Mutations in an antibody Fv modelled against the BAZ1A bromodomain

The target was the bromodomain of the human chromatin-remodelling protein BAZ1A (UniProt Q9NRL2). The site comprised two loop regions and adjoining helical segments, with aromatic, proline and charged residues. All structures and binding effects here are computational estimates that only experiments could confirm.

Target sequence: GGVHELSAFEQLVVELVRHDDSWPFLKLVSKIQVPDYYDIIKKPIALNIIREKVNKCEYKLASEFIDDIELMFSNCFEYNPRNTSEAKAGTRLQAFFHIQAQKL

Starting Fv: VH: QVQLVESGGGVVQPGRSLRLSCAASGFTFSSYAMHWVRQAPGKGLEWVAVISYEGSDKYSVDSVKGRFTISRDNSKNTLFLQMNSLRAEDTAVYYCARYPYYSRGTYFDPWGQGTTVTVSS VL: QSVLTQPPSVSAAPGQKVTISCSGSSSNIGNEYVSWYQQLPGTAPKLLIYENNKRPSGIPDRFSGSKSGTSTTLGITGLQTGDEADYYCATWDDSLSGYVFGGGTKLTVL

In silico complex, binder last:
């Protein structure tokens, strides 16, 4: 925790949002668009929510922040088959995240 | 062979009810969300309603909300549209369509051949 | 007026190329996948293009899709008389919380 970690979390989230493959993760999935999503995914999370939690200083440990990001990817892979555009975007963004997370 | 076949259309007076059916075959029906889309004579396509694969979540366009109810019976591979308080503007060909499982998909494949509903005095 | 704007008609001779435009906004085409449907006279719509530019199995490569900003385009090359149909773009609209179709474009092959 501390001011340095919060700044690092913000910088990492900004880099994720700027990445070309962030499009499936920017906001929560619409229940109307995908009615069965929340029957399968019980702990929904998205980049806009994670960014707001960083802004409100809700992460006490780096592990809590990393867990939310990894949950976001896990949800994508649980809902989407591996050959879909969404799962492929998730794979590429997760790899980018792992590289960036080494800086924490 | 993936196939959707609608039935139950007909000619009815305003204020009456109809129940449409869509029989599905050739795929695991219970794994897909399903939709109704309609097309008034000489007009374009209009989305009507969606139901989740388990049948627990249902949504419809504002113009039919409170009057139309989408439902499904997964043991019989059948989708339904209960249409109450019918109005002249509900006159259309009604199609059922299969929706892909993913959240950002906005495509329907396949479509049924449609069933015609005519609401007139 | 349709949320997604298409020209009401287009025409071209056999063997030629035609494009059909579909204009929307940031609440739909700008941030969502687009699909295109072909409706031959007297028949149900058929999926032609999904995820902006992908063809399902059985759709020949003379049909193509593209998206730029808040607009999408269906291209048809090597035009055949059997291509005479109504064509619809479709996408999700986040502000309406619903699916929207373009008004349709009637293609005439002369």

Residues are numbered sequentially along each chain, not by an antibody scheme.

The first mutant was heavy-chain Tyr99→Ile + light-chain Asp94→Glu. The tyrosine had hydrogen-bonded to the target Gln33 backbone, and the aspartate had paired with target Lys27. The mutant was predicted to bind better and became the running best. Glutamate kept the salt bridge and isoleucine made no lasting contact, so the contacts did not explain the gain.

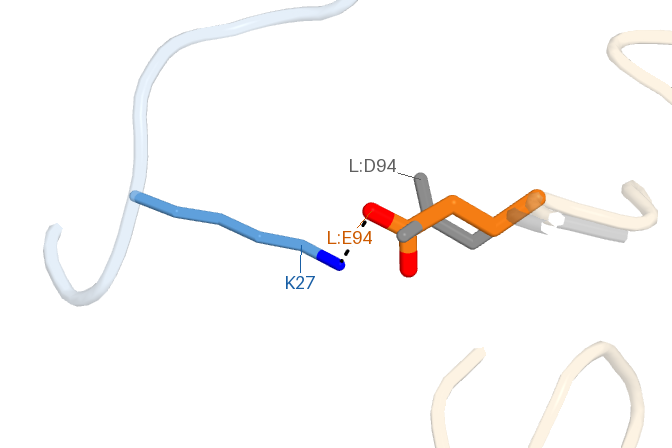
Light-chain Asp94→Glu beside target Lys27, with the old side chain gray, the new one orange and the target blue. Only one of the repeated predictions is pictured each time, with dashes for its possible hydrogen bonds; a bond that most other predictions lack is treated as absent in the text.

Light-chain Ser97→Trp + Tyr99→Ser changed CDR-L3, where serine had grazed target Ile32 and tyrosine had hydrogen-bonded to the target Gln33 backbone. The calculation strongly disfavored the pair. No reliable pose emerged, leaving crowding by tryptophan and loss of the tyrosine as conjectures.

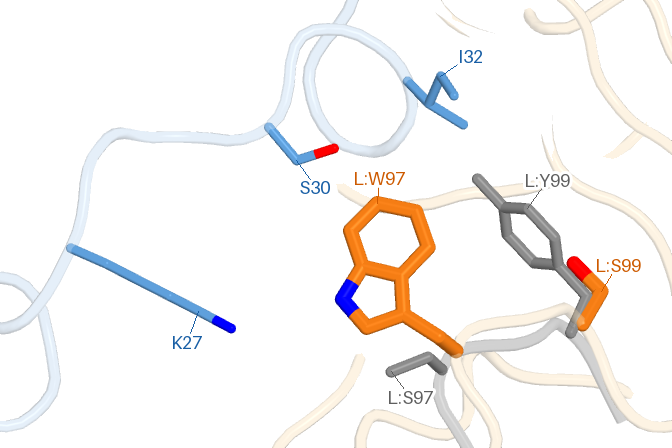
Light-chain Ser97→Trp + Tyr99→Ser near target Lys27, Ser30 and Ile32, with the old binder overlaid on the new pose.

Heavy-chain Tyr102→Leu + light-chain Glu94→Asp replaced a ring that skimmed target Tyr79 and Pro81 and shortened the partner of target Lys27. Predicted binding was about the same, and the running best stood. The leucine backbone hydrogen-bonded to target Tyr79 and the salt bridge persisted, suggesting that either acid could serve.

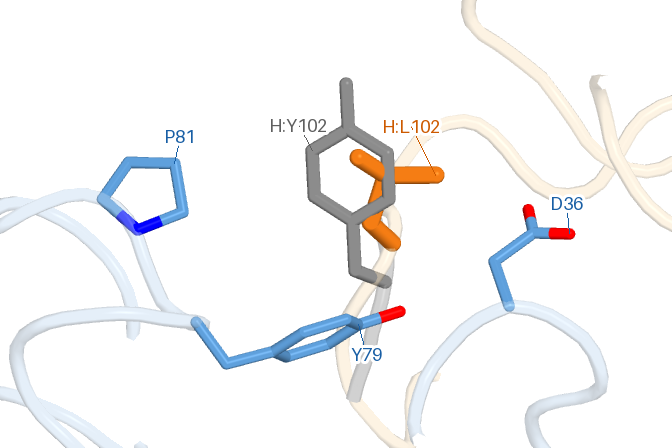
Heavy-chain Tyr102→Leu with target Asp36, Tyr79 and Pro81.

In light-chain Tyr33→Trp + Glu94→Asp, the outgoing residues had contacted target Trp23 and Lys27, respectively. The pair was expected to help and was kept. Aspartate held the salt bridge, while tryptophan covered target Trp23, Ser85 and Glu86, a broader footprint that may have contributed.

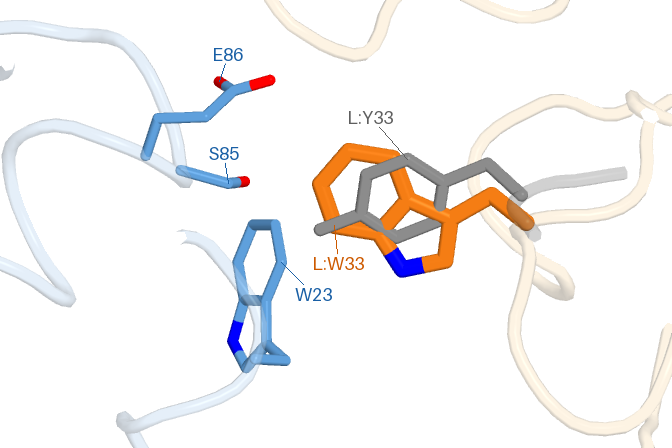
Light-chain Tyr33→Trp with target Trp23, Ser85 and Glu86.

Heavy-chain Ala33→Gly + Tyr53→Arg + Tyr102→Asn + light-chain Glu51→Asn altered residues touching target Pro35, Asp36, Thr84 and Ser85, respectively. The calculation showed little preference, and none was retained. Arginine paired with target Asp36, and heavy-chain Asn102 reached target Tyr79, Pro81 and Glu86. The other two positions lost their contacts and a salt bridge to target Lys31 disappeared, possibly cancelling the gains.

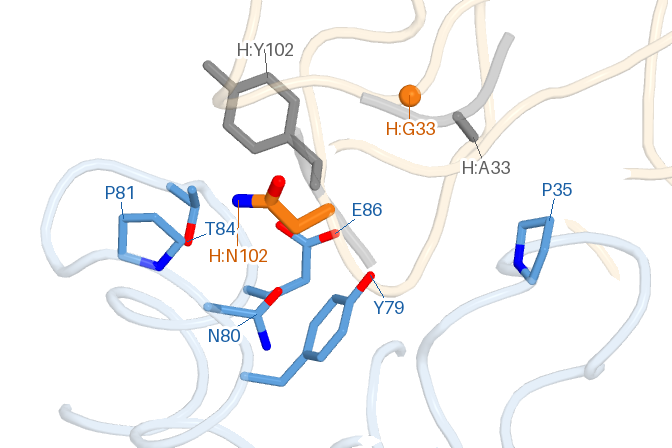
Heavy-chain Tyr102→Asn + Ala33→Gly with target Pro35, Tyr79, Pro81, Thr84 and Glu86.

Heavy-chain Val50→Tyr + light-chain Trp33→Tyr enlarged a residue resting on target Pro35 and shrank the ring over target Trp23. This mutant was predicted to bind worse. The light-chain tyrosine kept its neighbours and added a hydrogen bond to target Glu86. Heavy-chain Tyr50 met target Lys31 and Ile32, but both it and heavy-chain Ser52 left the proline, a plausible cost.

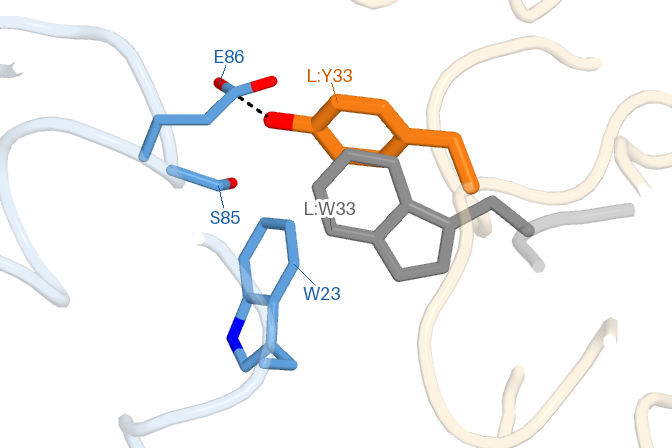
Light-chain Trp33→Tyr with target Trp23, Ser85 and Glu86.

Heavy-chain Tyr102→Trp + light-chain Trp33→Tyr exchanged rings lying against target Thr84 and Trp23. The exchange was expected to hurt. The new tryptophan added target Pro81, while the tyrosine lost target Glu86; neither change clearly accounted for the decline.

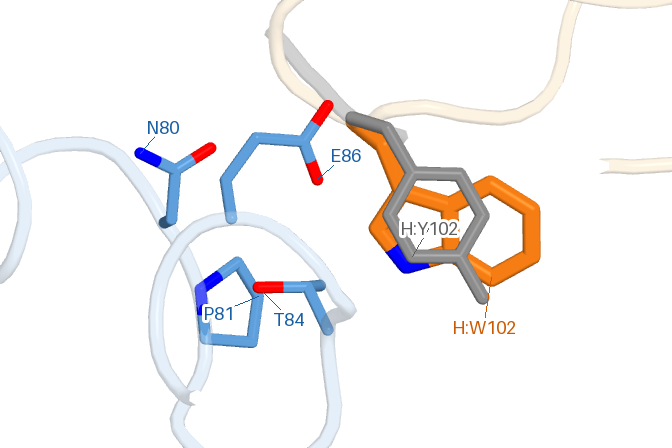
Heavy-chain Tyr102→Trp with target Asn80, Pro81, Thr84 and Glu86.

Heavy-chain Ser56→Arg + light-chain Trp33→Tyr combined the same ring reduction with replacement of a serine that had no stable contact. Predicted binding hardly moved, so the running best stayed. Arginine formed a salt bridge with target Asp39, perhaps offsetting a tyrosine that now touched only target Trp23.

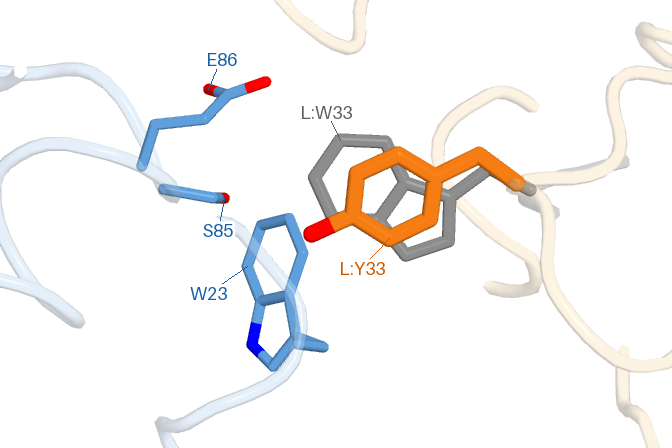
Light-chain Trp33→Tyr beside target Trp23, Ser85 and Glu86.

Next came heavy-chain Ile99→Lys + light-chain Asn31→Asp + Trp33→Phe + Ser97→Asp + Gly98→Ala. Only the tryptophan had made substantial contact, although the serine brushed target Ile32. The calculation favored this set, and it was carried forward. Phenylalanine retained only target Trp23, light-chain Asp97 settled against target Ile32, and lysine grazed target Gln33 and Val34. No single mutation could be credited, but tryptophan appeared dispensable.

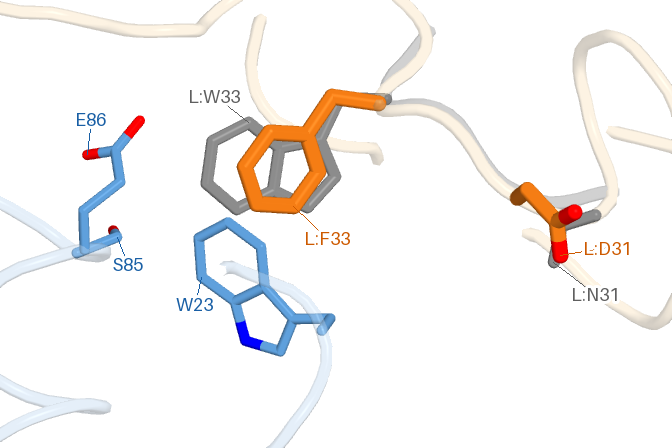
Light-chain Trp33→Phe + Asn31→Asp with target Trp23, Ser85 and Glu86.

Heavy-chain Ser52→Asn + Lys99→Tyr + Arg104→Thr + light-chain Lys54→Tyr followed. The serine had rested on target Pro35 and Asp36, the arginine had spanned target Pro24, Val29, Val34 and Glu86, and the light-chain lysine had hydrogen-bonded to target Ser85. By the model, this mutant was far less likely to bind. Threonine lost target Pro24, and the lysine's hydrogen bond and a salt bridge to target Lys27 vanished. These losses probably outweighed new bonds to target Asp39, Gln33, Glu86 and Lys31.

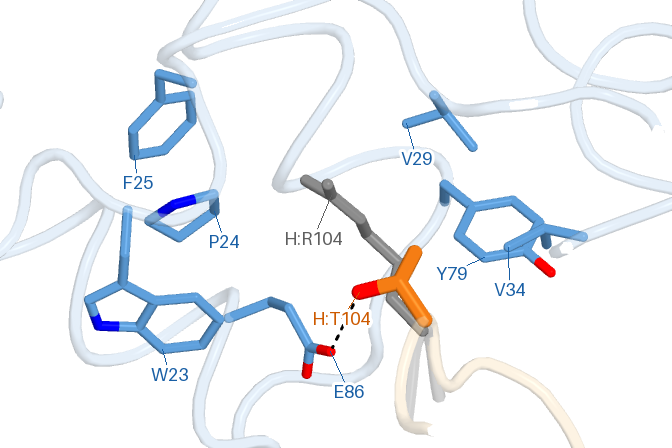
Heavy-chain Arg104→Thr with target Trp23, Pro24, Val29, Val34 and Glu86.

Heavy-chain Ala33→Ser + Glu54→Lys + Tyr101→Ser + Gly105→Ala + light-chain Asp31→Glu changed residues with little direct contact, though the outgoing glutamate lay near the like-charged target Asp39. The set was predicted to strengthen binding and became the running best. The heavy-chain Ser101 and Ala105 backbones hydrogen-bonded to target Tyr79 and Gln33, heavy-chain Ser103 engaged target Tyr37 and Asn80, and light-chain Glu31 paired with target Lys27. Closer seating of CDR-H3 and reduced repulsion may both have mattered.

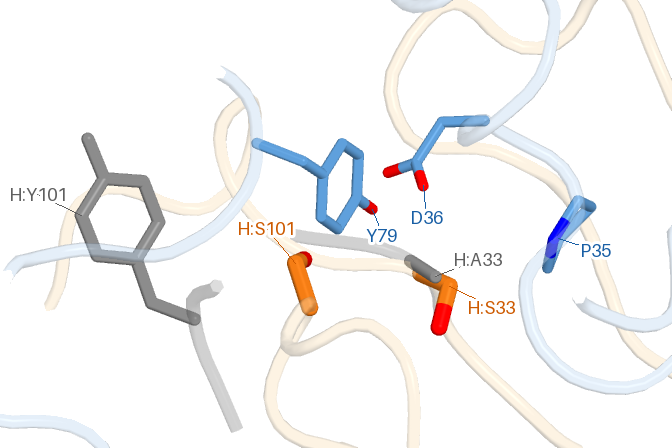
Heavy-chain Tyr101→Ser + Ala33→Ser with target Pro35, Asp36 and Tyr79.

Heavy-chain Ser52→Tyr + Lys99→Thr replaced a serine against target Pro35 and Asp36 and a lysine by then hydrogen-bonded to the target Gln33 backbone. The pair was predicted to weaken binding greatly. Tyrosine kept only the proline, from which heavy-chain Ser33 and Val50 withdrew, and threonine had no stable partner. Crowding, the lost hydrogen bond or both could have been responsible.

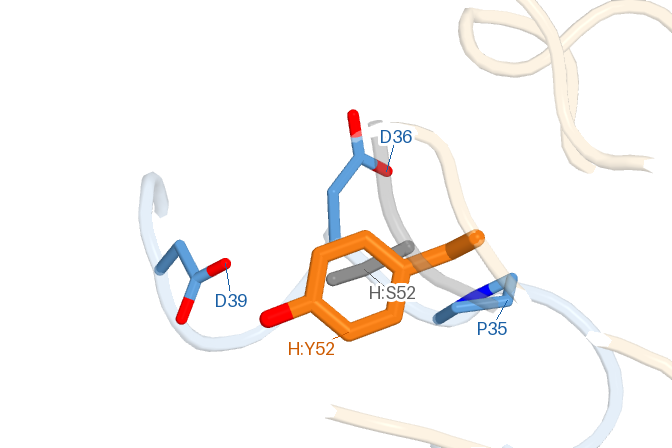
Heavy-chain Ser52→Tyr with target Pro35, Asp36 and Asp39.

Heavy-chain Ser33→Ala + Ser56→Lys changed one serine on target Pro35 and another just reaching target Asp39. The mutations were expected to make little difference and were not kept. Alanine held the proline contact, and lysine paired with the aspartate, again a salt bridge without evident benefit.

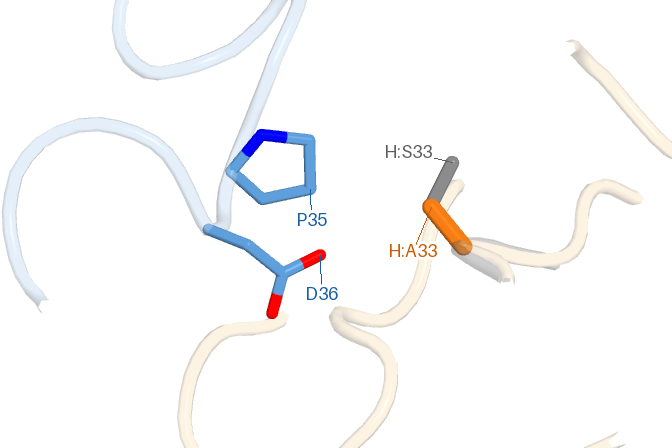
Heavy-chain Ser33→Ala with target Pro35 and Asp36.

Heavy-chain Ser33→Ala + light-chain Glu32→His repeated the change beside target Pro35 and removed an acid paired with target Lys27. The mutant was more likely to bind, by the model, and was adopted. Alanine stayed on the proline, and histidine only brushed target Gln33. The preceding neutral result hinted that histidine mattered more, but the contacts offered no reason.

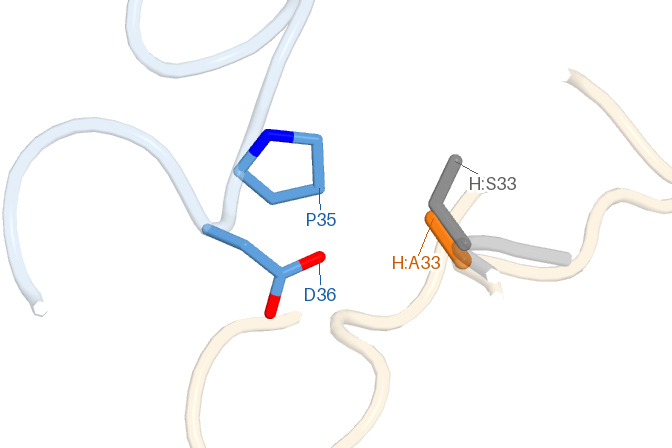
Heavy-chain Ser33→Ala beside target Pro35 and Asp36.

Heavy-chain Ser101→Tyr + light-chain Trp92→Thr replaced a serine whose backbone bonded to target Tyr79 and a ring covering target Ser30, Ile32 and Gln33. The mutant was predicted to bind far worse. Tyrosine touched target Pro81 without the backbone bond, and threonine hydrogen-bonded to target Gln33 but lost target Ser30. Poorer CDR-H3 seating or reduced aromatic coverage could have explained the drop.

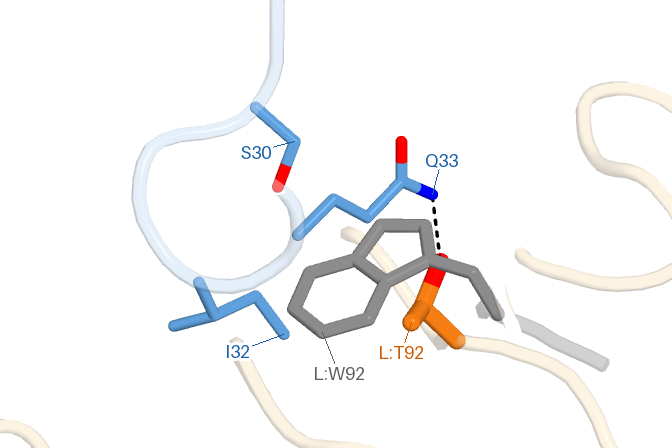
Light-chain Trp92→Thr with target Ser30, Ile32 and Gln33.

The best design overall was the mutant that introduced light-chain His32, and it was predicted to bind far better than the start. It carried heavy-chain Glu54→Lys + Tyr99→Lys + Tyr101→Ser + Gly105→Ala and light-chain Asn31→Glu + Glu32→His + Tyr33→Phe + Ser97→Asp + Gly98→Ala. Its interface was modelled with confidence.

Final Fv: VH: QVQLVESGGGVVQPGRSLRLSCAASGFTFSSYAMHWVRQAPGKGLEWVAVISYKGSDKYSVDSVKGRFTISRDNSKNTLFLQMNSLRAEDTAVYYCARKPSYSRATYFDPWGQGTTVTVSS VL: QSVLTQPPSVSAAPGQKVTISCSGSSSNIGEHFVSWYQQLPGTAPKLLIYENNKRPSGIPDRFSGSKSGTSTTLGITGLQTGDEADYYCATWDDSLDAYVFGGGTKLTVL

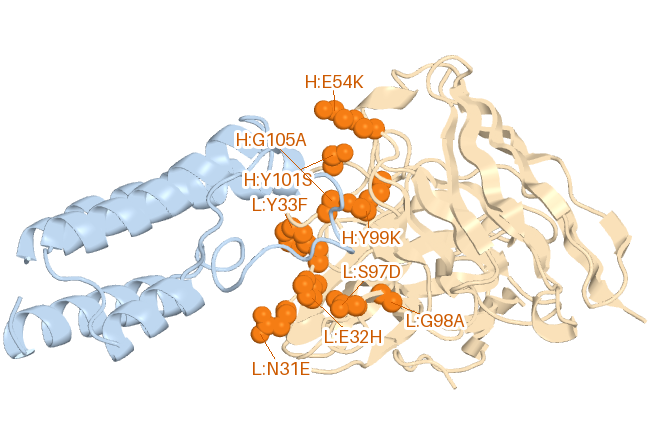
The final complex, with the target pale blue, the binder pale orange and side chains differing from the start as orange spheres.

Taken together, the predictions favored compact side chains at heavy-chain positions 33, 50 and 52 around target Pro35. They also favored a closely seated CDR-H3, with heavy-chain Ser101 and Ser103 hydrogen-bonding to target Tyr79 and Asn80, and the long heavy-chain Arg104 reaching target Trp23, Pro24, Val29 and Glu86. The preferred light chain placed an aromatic ring at position 33 on target Trp23 and kept its own Trp92 and Tyr99 beside target Gln33. Light-chain Asp94 and heavy-chain Asp57 supplied acids for target Lys27 and Lys31, while light-chain Glu51 and Lys54 hydrogen-bonded to target Ser85.

The calculation disfavored mutants that put bulky rings beside target Pro35 or shortened heavy-chain Arg104, light-chain Trp92 or light-chain Tyr99, and extra salt bridges to target Asp36 or Asp39 brought no clear predicted gain. Because every mutant combined mutations, these preferences for individual positions remained inferences.